# Shaping a minibinder against a Neisseriaceae periplasmic protein

The target is a periplasmic protein from Neisseriaceae, or possibly one domain of it: MKKTLLAALLAAALPVTVYADDAQPTPNFRLGAVDANRQDQGFLPDGEFLFRNQPDRLLCWELTGLSEFALSANVTETFVSPKSARFANAASSVDGTEHKISSNLPVIRADGKAPYIRHCWRMEPTDPLGEYSLQVDVNGVSYPAKTFQFKAY

The starting design is a 65-residue minibinder: MISPISIAEQYVNAIANARSKEEAKRILEFALEFVSAEELLEYFSKLGEEYLELAEELLEEVERR

Structure prediction before any mutation:
């Protein structure tokens, strides 16, 4: 008796326009390593690892499942480094371990594929080794943080 | 220093993968708010001469608006 009444009240109390999301694929956020010289291969095996002796092994993220109408996006990337580090164009914390980068990125619209955003970063030999994290906001939507490792070999 | 892949290169790739000429022009209009035409043309030339010719045509059309 009470369960049916509660369900009816819930349906009546939330007349939100949910139908706008029904046709759209679920956004999917991925982080991984990419070979800069073989862009068609996508994410590499062992994608959470970057290596100091492999400068063309890039850290990349992709967000898929975007609206068909989007041509660009406002992006905020928040990195946490294991030690004091330098990120290009970053607003960094005083201790140099938290780094925020805001940018406007193009949405990639390849034939037969849903629109997506991709952004890649290059590590250098002088960058600190260890565990990093990345959290990304796209158009004000936050995605869960993911980690990666920068190793000597 | 940890550095991103060039924003200009990313826009060039997006324009090259556009589904139509009109879409390519709209992406180019956004790109010009953030990067210079000279920088974009440099990356287009790296893709090949046919892409450079397309880019010059698109720039001329966008600048005429």
């Amino acid at each position: 008796m009470k369960k049916t009444l509660l369900a009816a009240l819930l349906a009546a109390a939330l007349p939100v326009t949910v139908y706008a999301d029904d046709a759209q694929p679920t956004p999917n956020f991925r982080l991984g390593a990419v070979d800069a010289n073989r862009q068609d291969q996508g994410f590499l095996p062992d994608g959470e690892f970057l290596f100091r002796n492999q400068p063309d092994r890039l850290l990349c993220w992709e967000l898929t499942g975007l609206s068909e109408f989007a041509l660009s996006a406002n992006v905020t990337e928040t990195f946490v480094s294991p030690k004091s580090a330098r990120f290009a164009n970053a607003a960094s914390s005083v201790d140099g371990t938290e780094h925020k980068i805001s940018s406007n990125l193009p949405v990639i619209r390849a034939d037969g594929k849903a629109p997506y955003i991709r952004h890649c970063w290059r590590m250098e030999p002088t960058d600190p080794l260890g565990e990093y994290s990345l959290q990304v906001d796209v158009n004000g939507v936050s995605y869960p943080a993911k980690t990666f490792q920068f190793k000597a070999y | 220093m940890i550095s991103p892949i060039s924003i200009a290169e990313q826009y060039v790739n997006a324009i090259a993968n556009a589904r139509s000429k009109e879409e390519a022009k709209r992406i180019l209009e956004f790109a010009l708010e953030f990067v210079s035409a000279e920088e974009l043309l440099e990356y287009f030339s790296k893709l090949g001469e046919e892409y450079l010719e397309l880019a010059e045509e698109l720039l001329e059309e966008v600048e005429r608006r």

The site combines target strands, carrying L58, P106, C120 and W121, with neighbouring loops. The binder's N-terminal tail makes backbone hydrogen bonds to target R86, A88, C120 and R122, while its first two helices lie against target L71, P106 and R109.

Every structure and outcome here is a computer prediction, with nothing measured in a lab. Each step mutates the best binder so far, called the reference.

## The helical face and the tail

Step 1, N17H+F30R, is a predicted improvement on the starting design. On helix 1, H17 settles against target A110, which asparagine only grazed. On helix 2, R30 trades phenylalanine's contact with target L71 for a hydrogen bond to S72. Either could help, and both enter the reference.

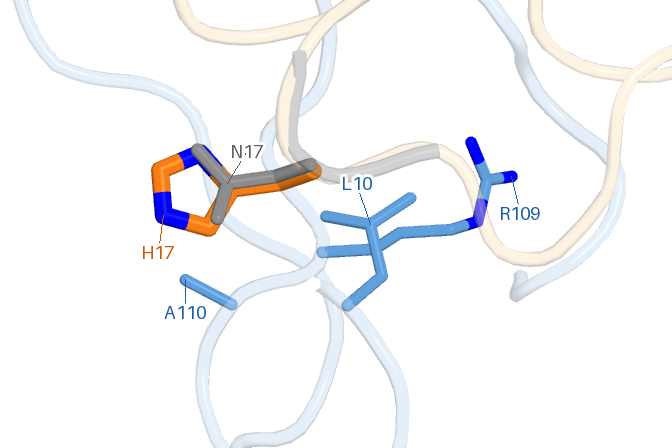
N17H near target R109 and A110, old binder overlaid on the new pose, with the old side chain gray, the new orange and target residues blue. Throughout, dashed lines are the polar contacts of just the one model drawn; some don't hold up in repeat predictions, and the text doesn't count them.

With I2M+A24S in step 2, the binder is predicted to grip about as well. Methionine keeps the tail's contacts with target F87, W121, M123 and Y132, plausibly because it is also hydrophobic. Binder position 24 makes no lasting contact either way. The reference stands.

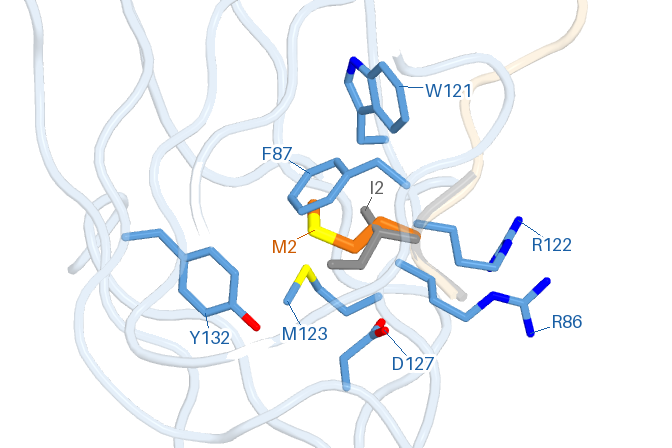
I2M among target F87, W121, M123 and Y132.

Versus the reference, step 3's A14L+E61R is predicted to bind far better. Where A14 touched target P106, the longer leucine reaches D40 and I108. The binder shifts, its I7 meeting target P106 and its E9 forming a salt bridge with target R122. Position 61, on helix 4, stays off the interface, though the two effects are not separated. Both mutations carry forward.

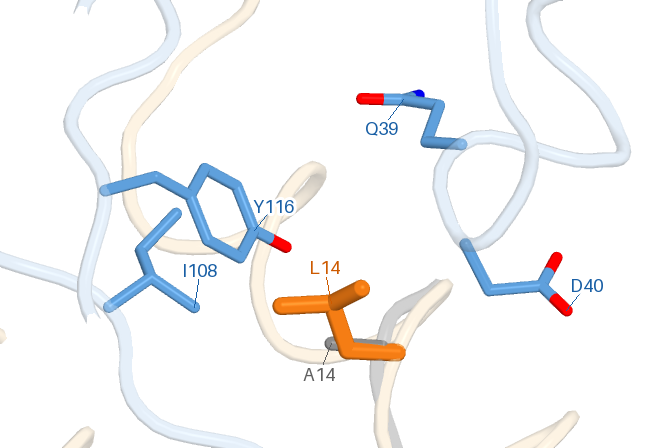
A14L near target D40 and I108, with the old binder overlaid on the new pose.

Step 4's L14A+H17N+R30F makes for a far worse predicted binder. A14 returns to target P106, N17 gives up histidine's hydrogen bond to target R38, and F30 rests against target S72. The pose shifts and binder E9 loses its salt bridge, suggesting that the replaced residues help position the helices. The reference is kept.

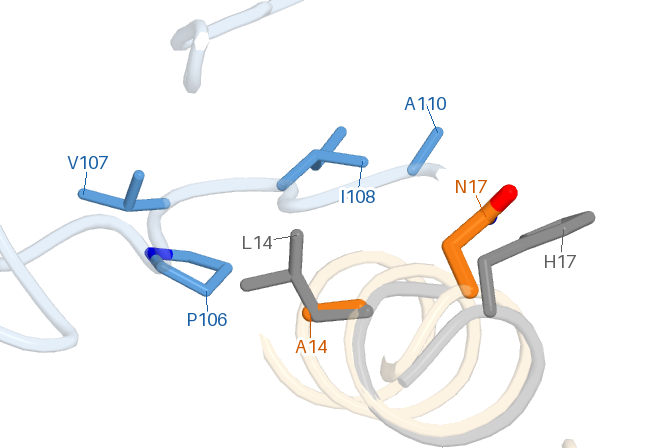
H17N and L14A near target P106, I108 and A110, with the old binder overlaid on the new pose.

According to the model, M1R+I5M+E9M in step 5 likely weakens binding greatly, and is dropped. R1 brings a positive charge near target R86, while M5 and M9 both lose contact with target R122. Repulsion and the missing salt bridge could each contribute.

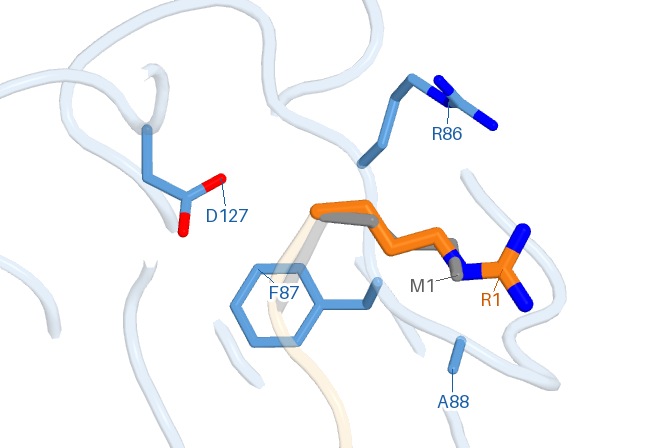
M1R beside target R86, F87, A88 and D127.

As for I2P+S3K in step 6, predicted binding stays about where it was, as does the reference. Proline, which has no backbone NH, loses the hydrogen bond to target R86, along with contacts to W121 and Y132. K3 adds a salt bridge to target E124, which may compensate.

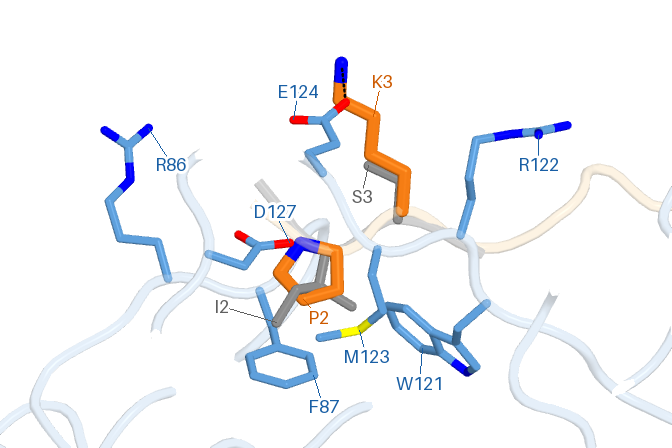
I2P and S3K near target R86, F87, R122 and E124.

## Helix 1 and the neighbouring contacts

Step 7, H17M+E23I, is a large predicted regression and is set aside. M17 touches target Q39 in place of R38 and D40, and I23 cannot make glutamate's hydrogen bond to the target D111 backbone. Binder N13 also loses its bonds to target A36 and Q39. These loops appear to suit polar partners.

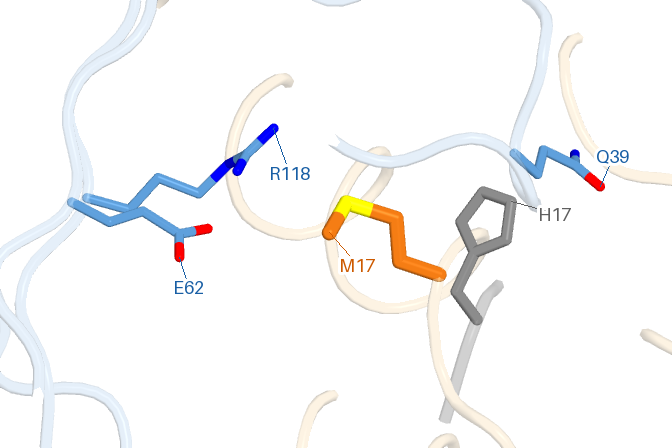
H17M near target Q39, E62 and R118, with the old binder overlaid on the new pose.

With I5Y+E9A+N13V in step 8, the modelled grip is far worse. Tyrosine keeps isoleucine's contacts and adds target A36. However, A9 cannot pair with target R122, and V13 lacks the amide that bonded to the target backbone at A36 and Q39. The polar losses may outweigh the added packing, and nothing is kept.

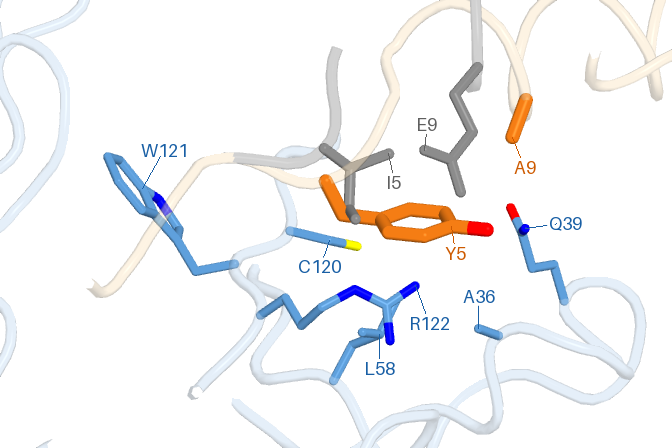
I5Y and E9A near target A36, L58, C120 and R122.

Compared with the reference, step 9's I2Y+H17Y is predicted to bind worse and is not adopted. Y2 reaches target F79 but loses the backbone bonds to R86 and A88, perhaps because its ring displaces the tail. Y17 still touches target R38 without hydrogen bonding to it, and binder E9 loses its salt bridge.

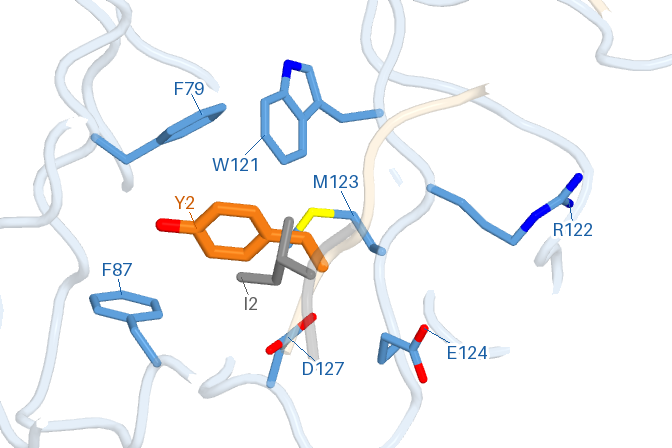
I2Y among target F79, F87, W121 and M123.

## Helix 2 and its partners

Step 10's E9Q+F34L makes for a far worse binder in the prediction. Neutral Q9 only brushes target R122, and the smaller L34 keeps target P106 but loses S72. Lost charge pairing, reduced packing or both may be responsible. The reference holds.

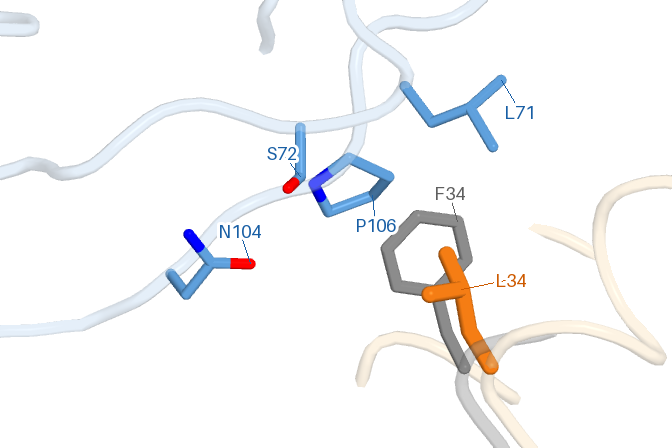
F34L near target L71, S72 and P106.

The model suggests that I2S+F34N, step 11, sharply diminishes binding. S2 hydrogen bonds to target D127 but leaves W121, M123 and Y132, while N34 lets go of target S72 and P106. The pose shifts. Small polar residues seem poor substitutes for this pair of hydrophobic ones, and both are discarded.

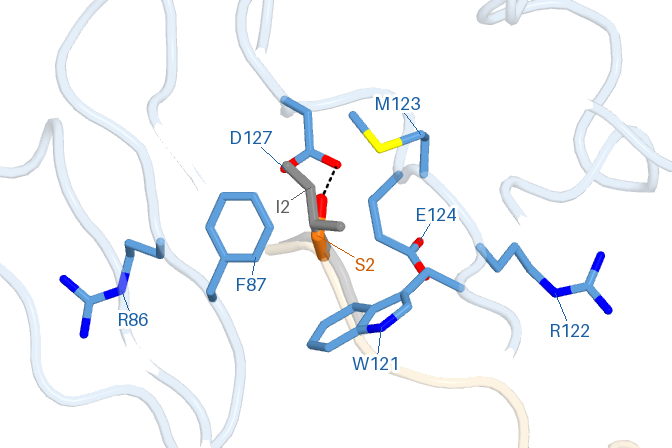
I2S near target F87, W121, M123 and D127.

When it comes to E23D+R30Q+A55G in step 12, predicted binding gets better. R30 held a positive charge close to target R109, whereas neutral Q30 lies against that residue and hydrogen bonds to its backbone. D23 loses glutamate's bond to target D111, and position 55 on helix 4 makes no steady contact. Relief of repulsion is plausible but not isolated. All three join the reference.

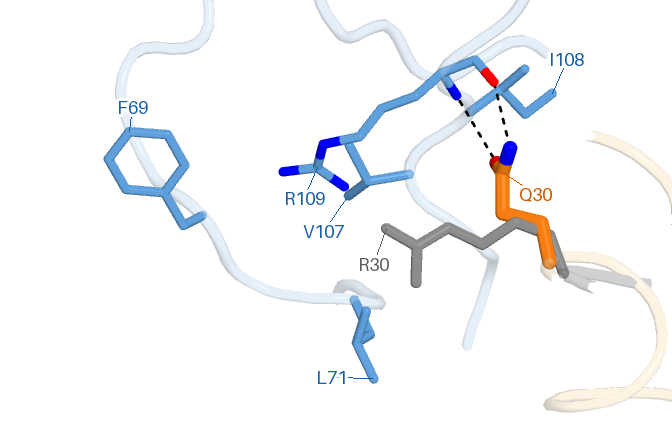
R30Q near target L71, V107 and R109.

## The tail and the hydrophobic contacts

Step 13 applies I2P+S3K to this reference, with essentially no predicted change. Again P2 gives up the bond to target R86 and some packing, while K3 pairs with target E124, possibly an even trade. Neither is retained.

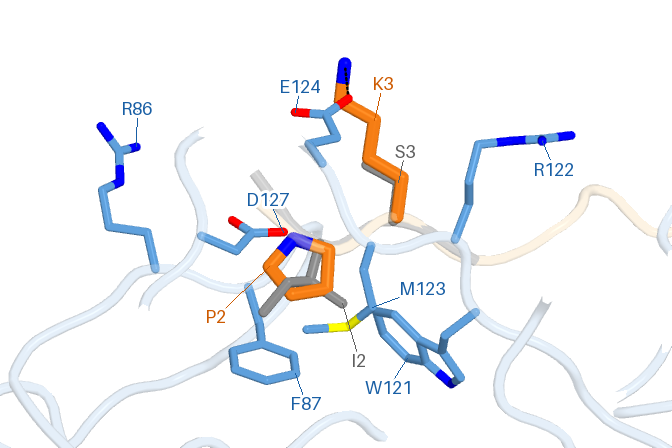
I2P and S3K beside target R86, W121 and E124.

With I2Q+I5F+R19T in step 14, the binder is expected to grip far worse. In the reference, which stays, I2 and I5 make hydrophobic contacts and R19 forms a salt bridge with target D111. The mutant cannot be placed reliably, so there are no new contacts to explain the result.

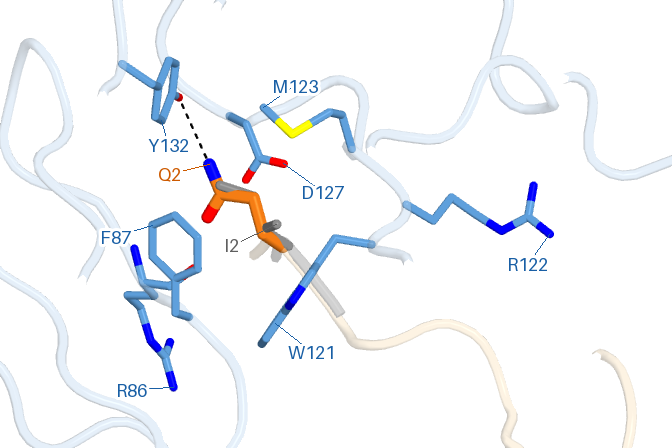
I2Q with target F87, W121, M123 and Y132.

Versus the reference, step 15's P4E+L14F+A18L binds worse in the model and is left behind. E4 gains a hydrogen bond to target H119, but F14 swaps target I108 for A110, and L18 finds no steady partner. Binder Q10 also loses target I108 and R118, so the bulkier ring may unsettle helix 1.

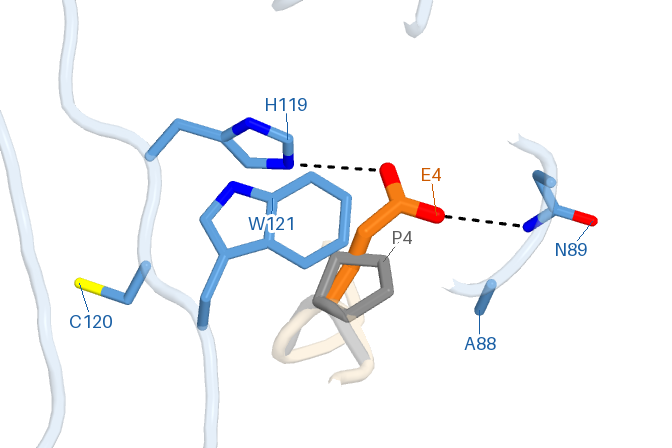
P4E near target H119, C120 and W121.

Step 16's I2Y+I5M+L14I gives a far worse predicted binder. Y2 again forfeits the backbone bonds to target R86 and A88, M5 trades target L58 and R122 for Q39, and I14 loses target D40. Binder N13 and H17 lose hydrogen bonds too, suggesting a poorer fit along both tail and helix. The reference is unchanged.

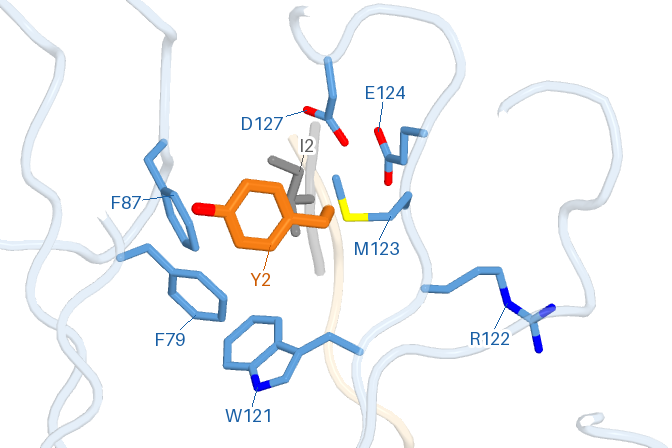
I2Y beside target F79, F87, W121 and D127.

By the model's account, L14M+F34M in step 17 likely reduces binding. M14 exchanges target D40 for D111, and M34 loses target L71. Despite a new salt bridge from binder E33 to target R109, flexible methionines may fit these surfaces less snugly. Neither carries forward.

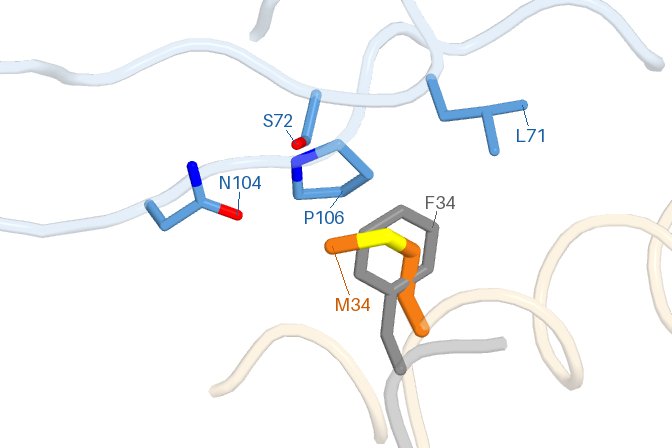
F34M near target L71, S72 and P106.

Turning to I2P+I5V in step 18, predicted binding stays about level. P2 sheds the same contacts as before, and V5 keeps target L58 and C120 but loses R122. The contacts do not explain this tolerance, which suggests that proline may not need K3 to compensate. The reference remains.

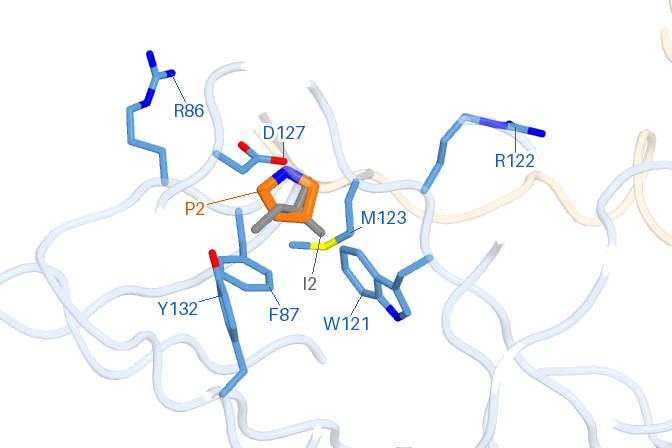
I2P among target R86, F87, M123 and D127.

Step 19, S3K+D23E, brings no real predicted change and is not adopted. K3 adds the salt bridge to target E124, and E23 regains its hydrogen bond to target D111 while staying near that residue's negative charge. Such polar contacts may only repay the cost of displacing water.

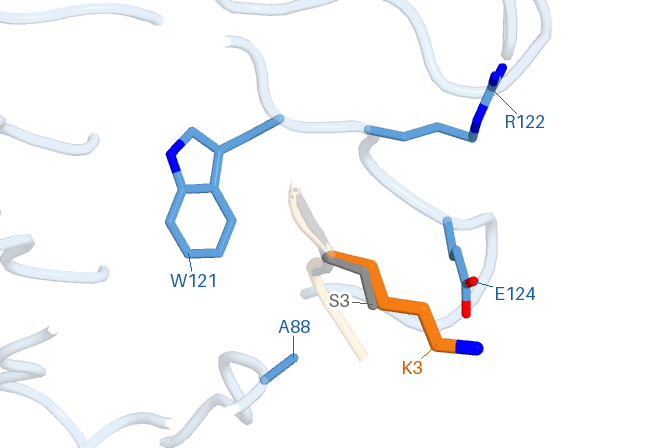
S3K near target R122 and E124.

## What the target wants

The best design comes from step 12 and is predicted to bind far better than the start, with a confidently modelled interface. It carries A14L+N17H+E23D+F30Q+A55G+E61R: MISPISIAEQYVNLIAHARSKEDAKRILEQALEFVSAEELLEYFSKLGEEYLELGEELLERVERR

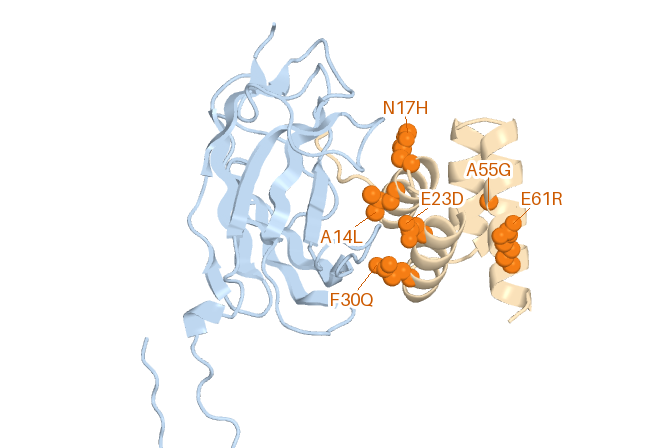
The final complex, with the target pale blue, the binder pale orange and side chains that differ from the start as orange spheres.

The predictions favor a tail that hydrogen bonds to the target backbone and carries moderately sized hydrophobic residues. Isoleucine, methionine or proline serves at binder position 2, and isoleucine or valine at 5. Variants with tyrosine, serine or glutamine at 2, or methionine or an aromatic at 5, all fare worse.

On helix 1, they favor leucine at 14 against target D40 and I108, with polar residues nearby: E9 for target R122, N13 for the target backbone at A36 and Q39, and H17 for target R38. On helix 2, they favor neutral, hydrogen-bonding Q30 beside target R109, and aromatic F34 over target L71, S72 and P106.

They argue against making those polar positions hydrophobic, or placing positive charges beside target R86 and R109. Because every step combines mutations, each single-position preference remains an inference.